Researcher: What surface of the target does the binder cover?

Modeller: A stretch of strands, with adjoining loops and a helical face, on a HicB-like antitoxin domain-containing protein from Alphaproteobacteria. The binder is a nanobody. All structures and outcomes here are computer predictions, not assay results.

Researcher: I number each chain sequentially, without an antibody scheme, and substitutions always refer to the binder.

The target is: MVHYVGIIDGSDDVWGVRIPDIPGAQGGGSTPEEAITSAVAALRDVVSYKRDGGFTIPPASNLADILASGEVGAGEATVMIPLLLDSGRTVRANVTFDAGLLEAIDEAARRSGVTRSAFLASAARAKIAAI

The starting nanobody is: QVQLVESGGGLVQPGGSLRLSCVDSRSSYRIWYGNWYRQAPGKERELVAALRSSGRATYADSVKGRFTISRDNAKNTVYLQMRDLKPEDTAVYYCNLLLAGEGGGTPWGQGTQVTVSS

This is the structural model for those sequences.
């Protein structure tokens, strides 16, 4: 699993995480853990955008290089931010749901203007980020 | 659902100034963090400025010294003050906000067009 170096800053109830290799991927939250979870989701979103658009995805720098670069300021710390890669290809999978739940899923997807698959993928990404 | 509204774009001569604004149209969430991006036709969307939770700003090399990002917590608004505008700054500008209590990033807004030409 690929990890990017994140730099966490903040105090009390204001926390942020930035990723030097992917400047547009940033997380925020009222706790350090929330900010890290937010950054994982942001990293996935930015990398997906770049891949879908055919743009270059910057390779992850190693921690030693980030530390030597001066990117980490006083009072900041580093964290490793995992990239949860989507391949960019859909793979068919068979799953089983309670019938009532599946009806609720379909209704929610319709209300959100997305397919069942898109709704489920979004929910799964959110759940994975919250672990 | 969060809806971002960018405004303040327009047509300006080289050397001119503009201030862009970004606000959540529902204003029910606190703005934690703000980013400004721009995208010219056929080019990758690029990060222009980012305001960290600490208040420290980061800028793309191409705009350092000319652009300033700021936040007004009372108005839940993130600004991009652009000075000494150049033709190469012509693009659609987008904001992206990180909101307290929200997981992940917010959806992209419609953007605001900035055109710098004689």
């Amino acid at each position: 699993m690929v990890h990017y170096v994140g730099i966490i800053d903040g105090s009390d109830d204001v926390w942020g995480v930035r990723i030097p290799d992917i400047p547009g991927a940033q997380g925020g939250g009222s706790t350090p853990e929330e900010a890290i979870t937010s950054a994982v989701a942001a990293l996935r979103d930015v990398v997906s955008y770049k891949r879908d658009g055919g743009f270059t995805i910057p390779p992850a720098s190693n921690l030693a290089d980030i530390l030597a670069s001066g990117e980490v300021g006083a009072g900041e710390a580093t964290v490793m931010i995992p990239l949860l890669l989507d391949s960019g290809r859909t793979v068919r999978a068979n799953v089983t749901f309670d019938a009532g739940l599946l009806e609720a899923i379909d209704e929610a997807a319709r209300r959100s203007g997305v397919t069942r698959s898109a709704f489920l993928a979004s929910a799964a990404r959110a759940k994975i980020a919250a672990i | 659902q969060v809806q971002l509204v960018e405004s303040g774009g327009g047509l300006v001569q080289p050397g001119g100034s503009l201030r862009l604004s970004c606000v959540d149209s529902r204003s029910s969430y606190r703005i934690w963090y703000g980013n400004w991006y721009r995208q010219a036709p056929g080019k990758e969307r690029e990060l222009v400025a980012a305001l960290r939770s600490s208040g420290r700003a980061t800028y793309a090399d191409s705009v350092k010294g000319r652009f300033t990002i700021s936040r007004d917590n009372a108005k839940n608004t993130v600004y991009l003050q652009m000075r000494d505008l150049k033709p190469e700054d012509t693009a659609v500008y987008y904001c992206n906000l990180l909101l307290a209590g929200e997981g992940g990033g917010t959806p992209w807004g419609q953007g605001t067009q900035v055109t710098v030409s004689s």

What does G101S in CDR3 do?

Modeller: Gly101 has no steady target contact. Predicted affinity is about the same with serine, which only grazes target Glu34. The start remains the working design.

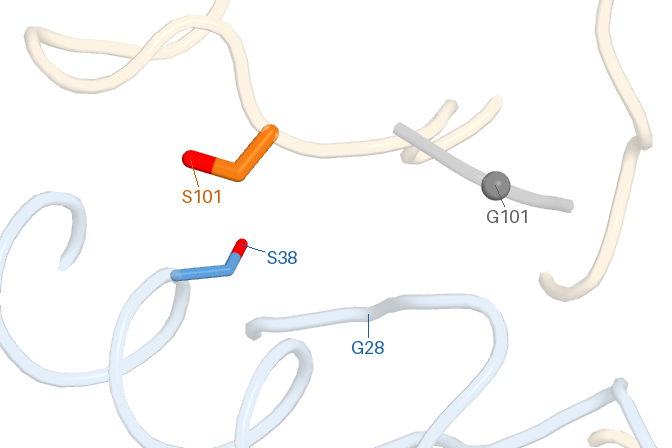
G101S near target Gly28 and Ser38, with the old side chain gray, the new one orange and target residues blue. Each close-up shows one of several predicted models, with close polar atoms joined by dashes; the text counts only contacts that most of the models share.

Researcher: And Y33F, L98Q, G103P and T106G together?

Modeller: Tyr33 in CDR1 rests on target Gly16 and Gln26, and Leu98 in CDR3 on Gln26 and Gly27; the other two make no steady contact. The predicted effect is neutral, so none is kept. The mutant's placement is too uncertain to interpret.

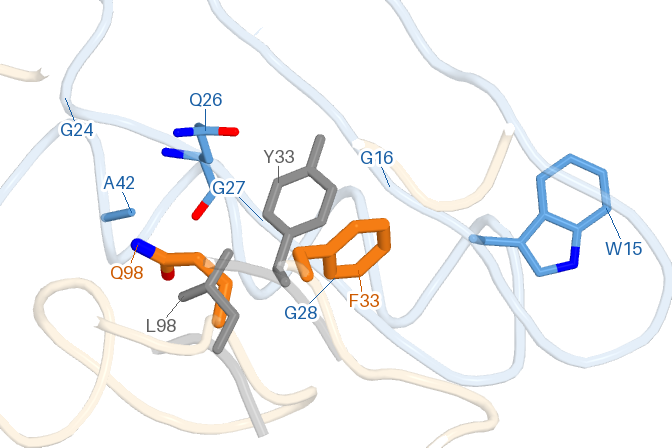
Y33F and L98Q near target Gly16, Gln26 and Gly27.

Researcher: What about N35T in CDR1?

Modeller: Asn35 hydrogen-bonds to target Gln26. Predicted affinity hardly changes, and asparagine stays. The model cannot place this mutant reliably either, so the bond's fate is unknown.

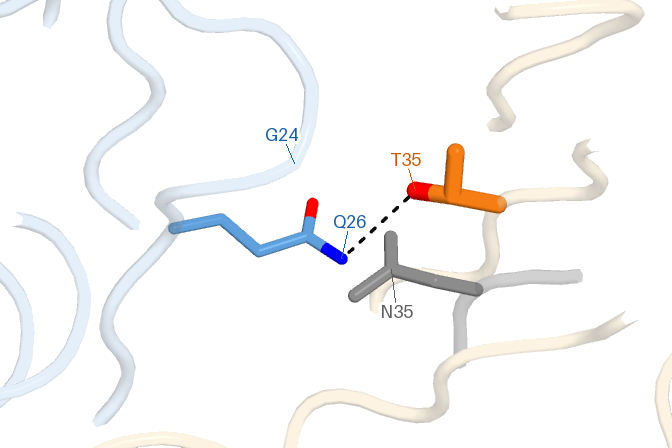
N35T beside target Gly24 and Gln26.

Researcher: How does W32N with G104A fare?

Modeller: Trp32 in CDR1 lies against target Val14, Gly28 and Gly29, while Gly104 brushes Ser38 and Ala41. Predicted affinity increases, making this the working design. Asn32 hydrogen-bonds to the target backbone at Trp15 and Gly29, and binder Tyr33 gains a bond to Arg18's backbone. Ala104 has no steady contact. A small amide plausibly suits exposed strand backbone, though neither substitution is isolated.

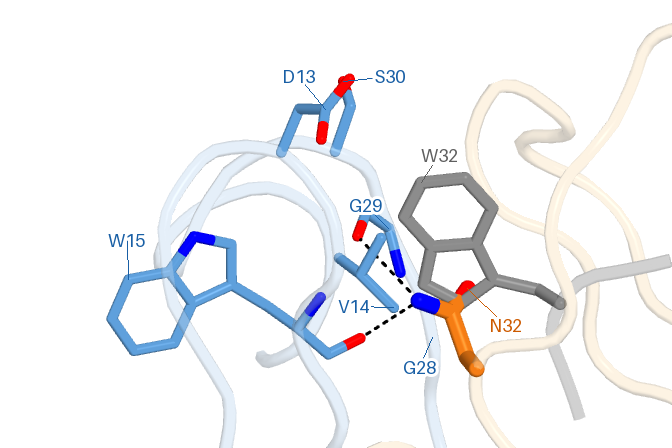
W32N near target Val14, Trp15, Gly28 and Gly29.

Researcher: Suppose Y33F is paired with L98I?

Modeller: Tyr33 now bonds to target Asp9 and Arg18's backbone, and Leu98 still covers Gln26 and Gly27. This mutant is expected to be a weaker binder and is dropped. The pose shifts: Phe33 moves toward target Trp15 and Gly28, Ile98 packs only on Gly28, and binder Asn32 loses both backbone bonds. Either the missing hydroxyl or isoleucine's different branching could be responsible.

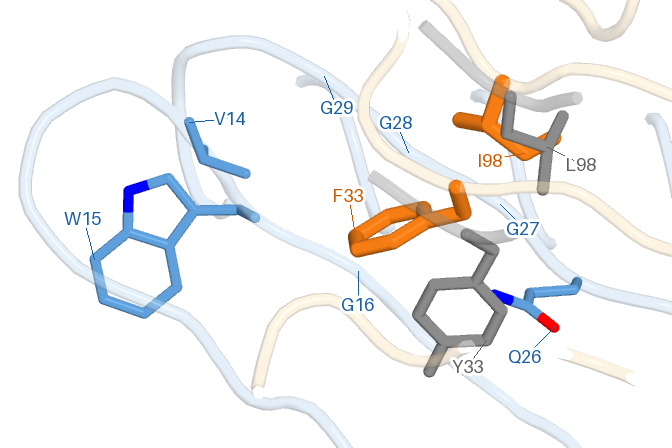
Y33F and L98I near target Trp15, Gly16, Gly27 and Gly28.

Researcher: What happens with E102G, A104G, G105F and T106G in CDR3?

Modeller: Glu102 skims target Gly28, and the rest have no steady contact. Predicted affinity is higher, and all four enter the working design. Phe105 settles on target Val46 and Tyr49, while the backbones of Gly102 and restored Gly104 bond to target Ser38 and Gln26 respectively. Gly106 makes no steady contact. Flexible glycines may let the loop lay its ring on this hydrophobic helical patch, but the credit belongs to the group.

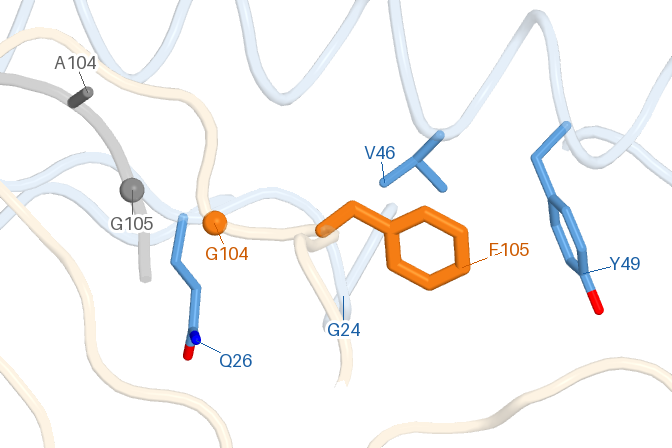
G105F and A104G near target Gln26, Val46 and Tyr49.

Researcher: And Y33A with G102L?

Modeller: Tyr33 bonds to target Asp9 and packs against Gly16, Arg18 and Gln26; Gly102 has its bond to Ser38. The mutant is less likely to bind, by the model, so the working design stands. Ala33 loses steady contact, and Leu102 merely brushes target Gly28 and Ser38. Removing a broad ring and crowding the loop could both matter.

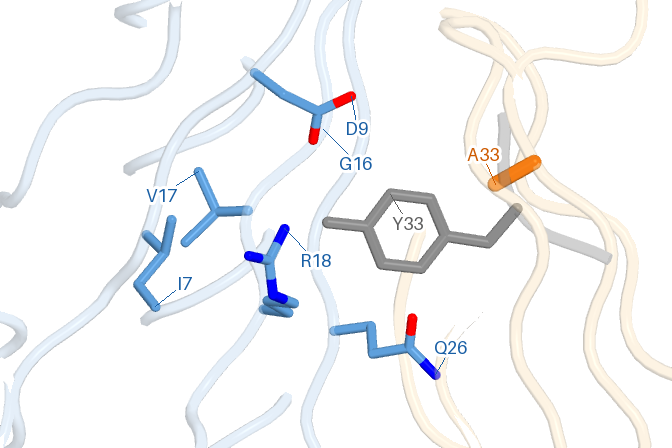
Y33A near target Asp9, Gly16, Arg18 and Gln26.

Researcher: What about R30D, N32F, R56L and L98N?

Modeller: Arg30 leans on target Val14, Asn32 has its backbone bonds, Arg56 grazes the region around Glu76, and Leu98 spans Gln26 to Gly28. The predicted effect is negative, and all are discarded. In a shifted pose, Asp30 and Leu56 have no steady contact and Asn98 has little. Phe32 packs around target Val14 and Gly29, but its ring cannot replace an amide's hydrogen bonds, one possible cost among several.

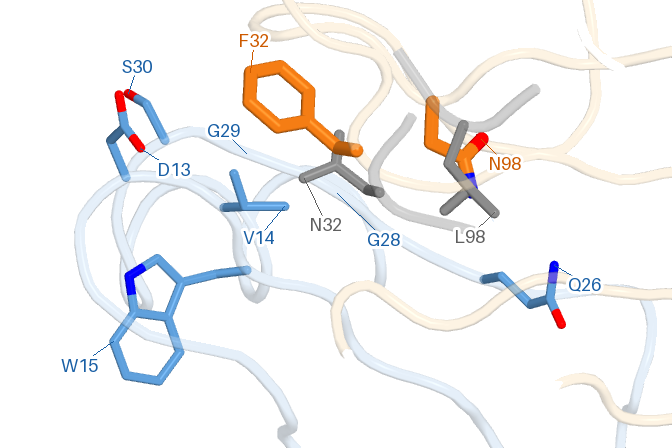
N32F and L98N near target Val14, Gln26, Gly28 and Gly29.

Researcher: Do L99T and A100N change anything?

Modeller: Leu99 lightly touches target Gly28, and Ala100 sits on Gly29. Predicted affinity holds level, so neither is adopted. Thr99 pairs with the target backbone at Gly29, and Asn100 bonds to it at Asp13 and Ser30. Binder Asn32 loses both its bonds, however, so gains and losses may cancel.

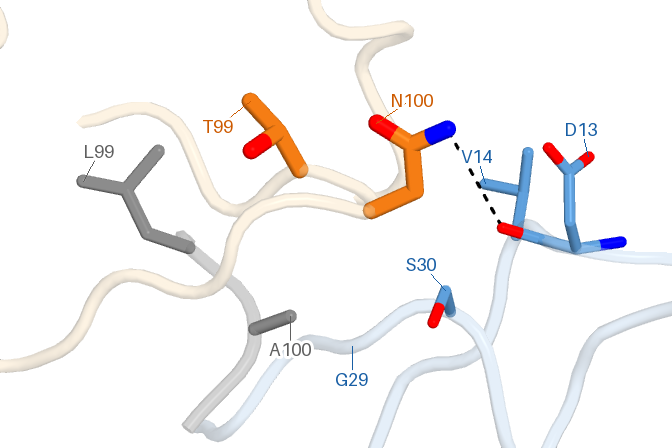
A100N and L99T near target Asp13, Val14, Gly29 and Ser30.

Researcher: How about R56S with L98Q?

Modeller: Arg56 in CDR2 only skirts target Gly73, Ala74 and Glu76, whereas Leu98 packs along Gln26 to Gly28. Predicted affinity decreases, and both are set aside. Ser56 has no steady contact, and Gln98 makes only glancing ones. Leucine may cover this flat strand better here, although the earlier mutant containing L98Q was neutral and arginine's removal could contribute.

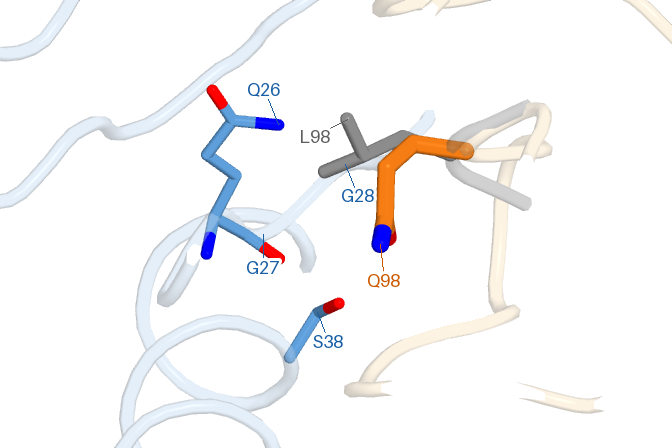
L98Q near target Gln26, Gly27, Gly28 and Ser38.

Researcher: What does Y33F do alone?

Modeller: Tyr33 bonds to target Asp9, with its ring against Gly16, Arg18 and Gln26. Predicted affinity is lower, so tyrosine stays. Phe33 packs only on target Trp15 and Gly16, and binder Asn32 loses its bond to Trp15. Since only the hydroxyl is removed, it probably helps position the ring and its neighbour in this design.

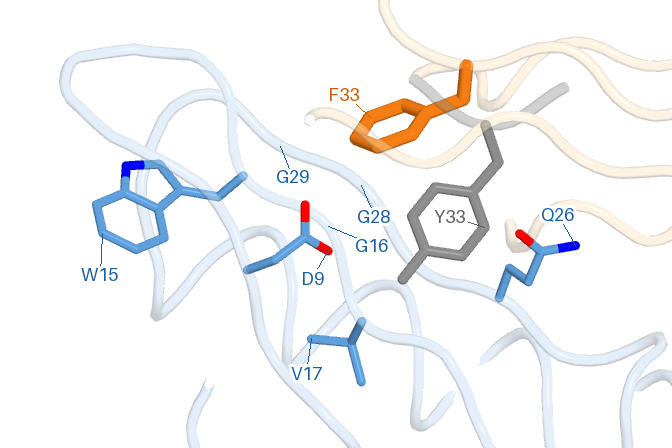
Y33F near target Asp9, Trp15, Gly16 and Gln26.

Researcher: And N32H, Y33E, R52G and G101R?

Modeller: Asn32 and Tyr33 hold the target strands as before. Arg52 in CDR2 forms a salt bridge with target Glu76, despite lying near the like-charged Arg18, and Gly101's backbone bonds to Glu34. The mutant is expected to be a far weaker binder and is not kept. Glu33 puts negative charge beside target Asp9, Gly52 and Arg101 have no steady contact, and His32 retains only the Gly29 bond. Repulsion probably compounds the lost contacts.

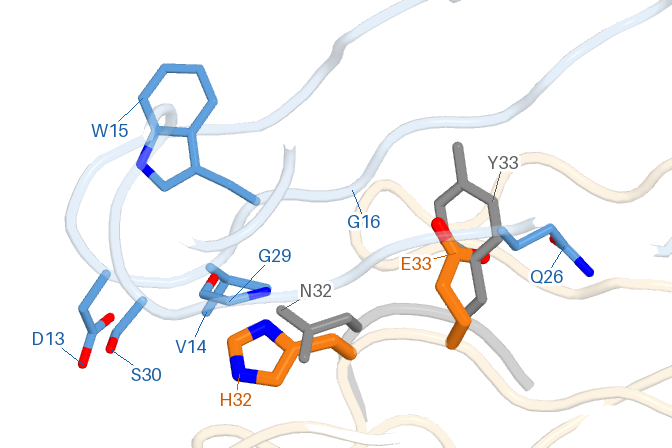
Y33E and N32H near target Val14, Trp15, Gly16 and Gly29.

Researcher: What follows from N35Y, L99S, A100P and F105Y?

Modeller: Asn35 bonds to target Gln26, Leu99 grazes Gly28, Ala100 meets Gly29, and Phe105 rests on Val46 and Tyr49. By the model, binding becomes less likely, so the working design stays. Tyr35 packs on target Gln26 without the bond, Ser99 loses contact, and Pro100 meets Val14. Tyr105 trades target Tyr49 for Gly24 and Ala42. The lost bond and altered ring packing are both plausible causes.

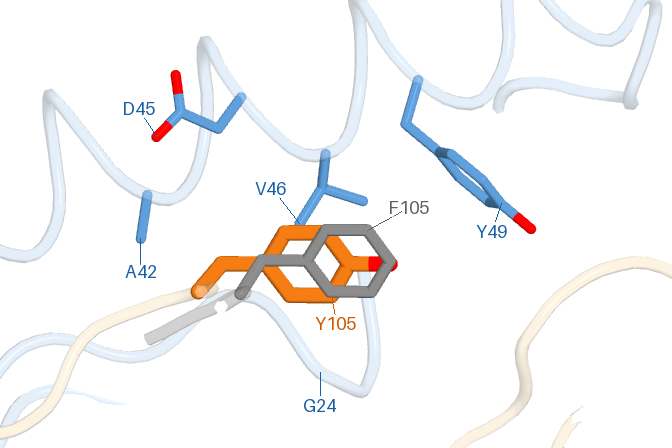
F105Y near target Gly24, Ala42, Val46 and Tyr49.

Researcher: What about R52N, S53R, A100T and G104F?

Modeller: Arg52 bridges to target Glu76, Ser53 brushes Asp9, Gly10 and Val14, Ala100 sits on Gly29, and Gly104 pairs with Gln26's backbone. The predicted effect is negative, and none carries forward. Asn52 bonds to target Asp9 and Glu76, Arg53 reaches Val14, Thr100 skims Gly28, and Phe104 lands on Val46 and Tyr49. These contacts apparently fail to offset losing the salt bridge and the backbone bonds from binder positions 32 and 104.

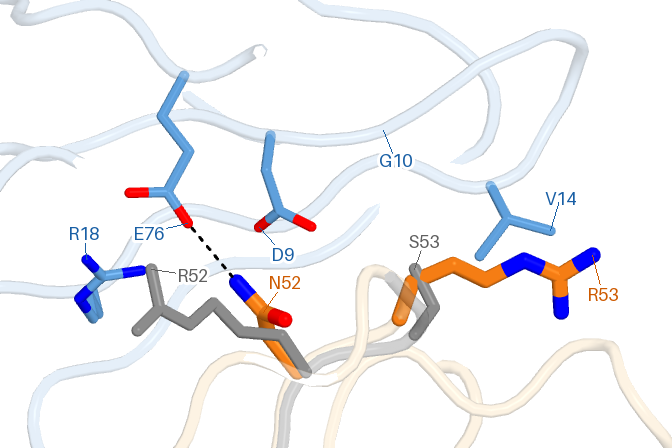
R52N and S53R near target Asp9, Val14, Arg18 and Glu76.

Researcher: And S53P alone?

Modeller: Ser53 has only light contact with target Asp9, Gly10 and Val14. Predicted affinity increases, and proline joins the working design. Pro53 nestles against target Asp9, Val14, Trp15 and Gly16. Binder Ser54 gains a backbone bond to Asp9, while Tyr33 trades Asp9 for Arg18's backbone. The compact ring probably fills this spot and steadies CDR2.

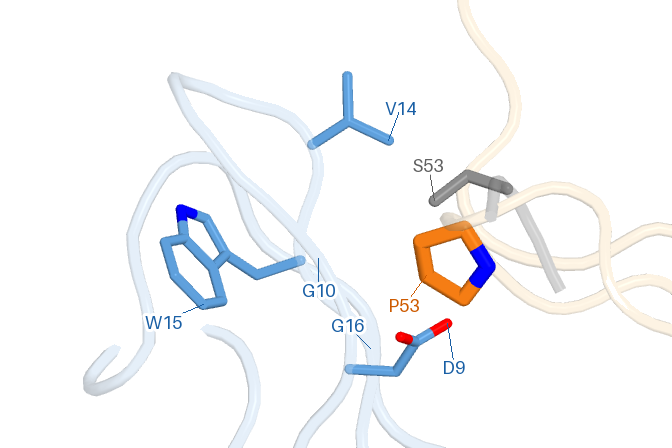
S53P near target Asp9, Val14, Trp15 and Gly16.

Researcher: Which design is best overall?

Modeller: This one, carrying W32N, S53P, E102G, G105F and T106G. Its predicted affinity is far higher than the start's, and its interface is modelled confidently.

Its sequence is: QVQLVESGGGLVQPGGSLRLSCVDSRSSYRINYGNWYRQAPGKERELVAALRPSGRATYADSVKGRFTISRDNAKNTVYLQMRDLKPEDTAVYYCNLLLAGGGGFGPWGQGTQVTVSS

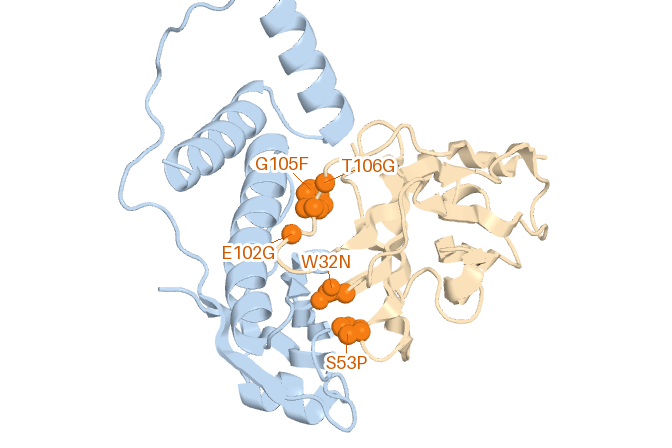
The final complex, with the target pale blue, the binder pale orange and side chains differing from the start as orange spheres.

Researcher: So what does this target want from a binder?

Modeller: The predictions favor close coverage of its glycine-rich strands, with hydrogen bonds to their backbone. On the binder, that means a small amide at 32, tyrosine at 33, proline at 53 and leucine at 98. They also favor a glycine-rich CDR3 that lays Phe105 on target Val46 and Tyr49. Only positions 33 and 53 are supported by single substitutions; the other preferences are inferred from combinations.

Around this core, binder Arg30, Arg52 and Arg56 meet the target's acidic Asp13, Glu76 and Asp9. Binder Asn35 bonds to target Gln26, and framework Tyr37 and Glu44 engage Gly24 and Lys50, though those framework positions are never varied.

The predictions argue against removing Tyr33's hydroxyl or ring, placing negative charge beside target Asp9, and putting bulky side chains at binder positions 102 and 104. They also caution against new contacts that cost Asn32 its hold on the target backbone.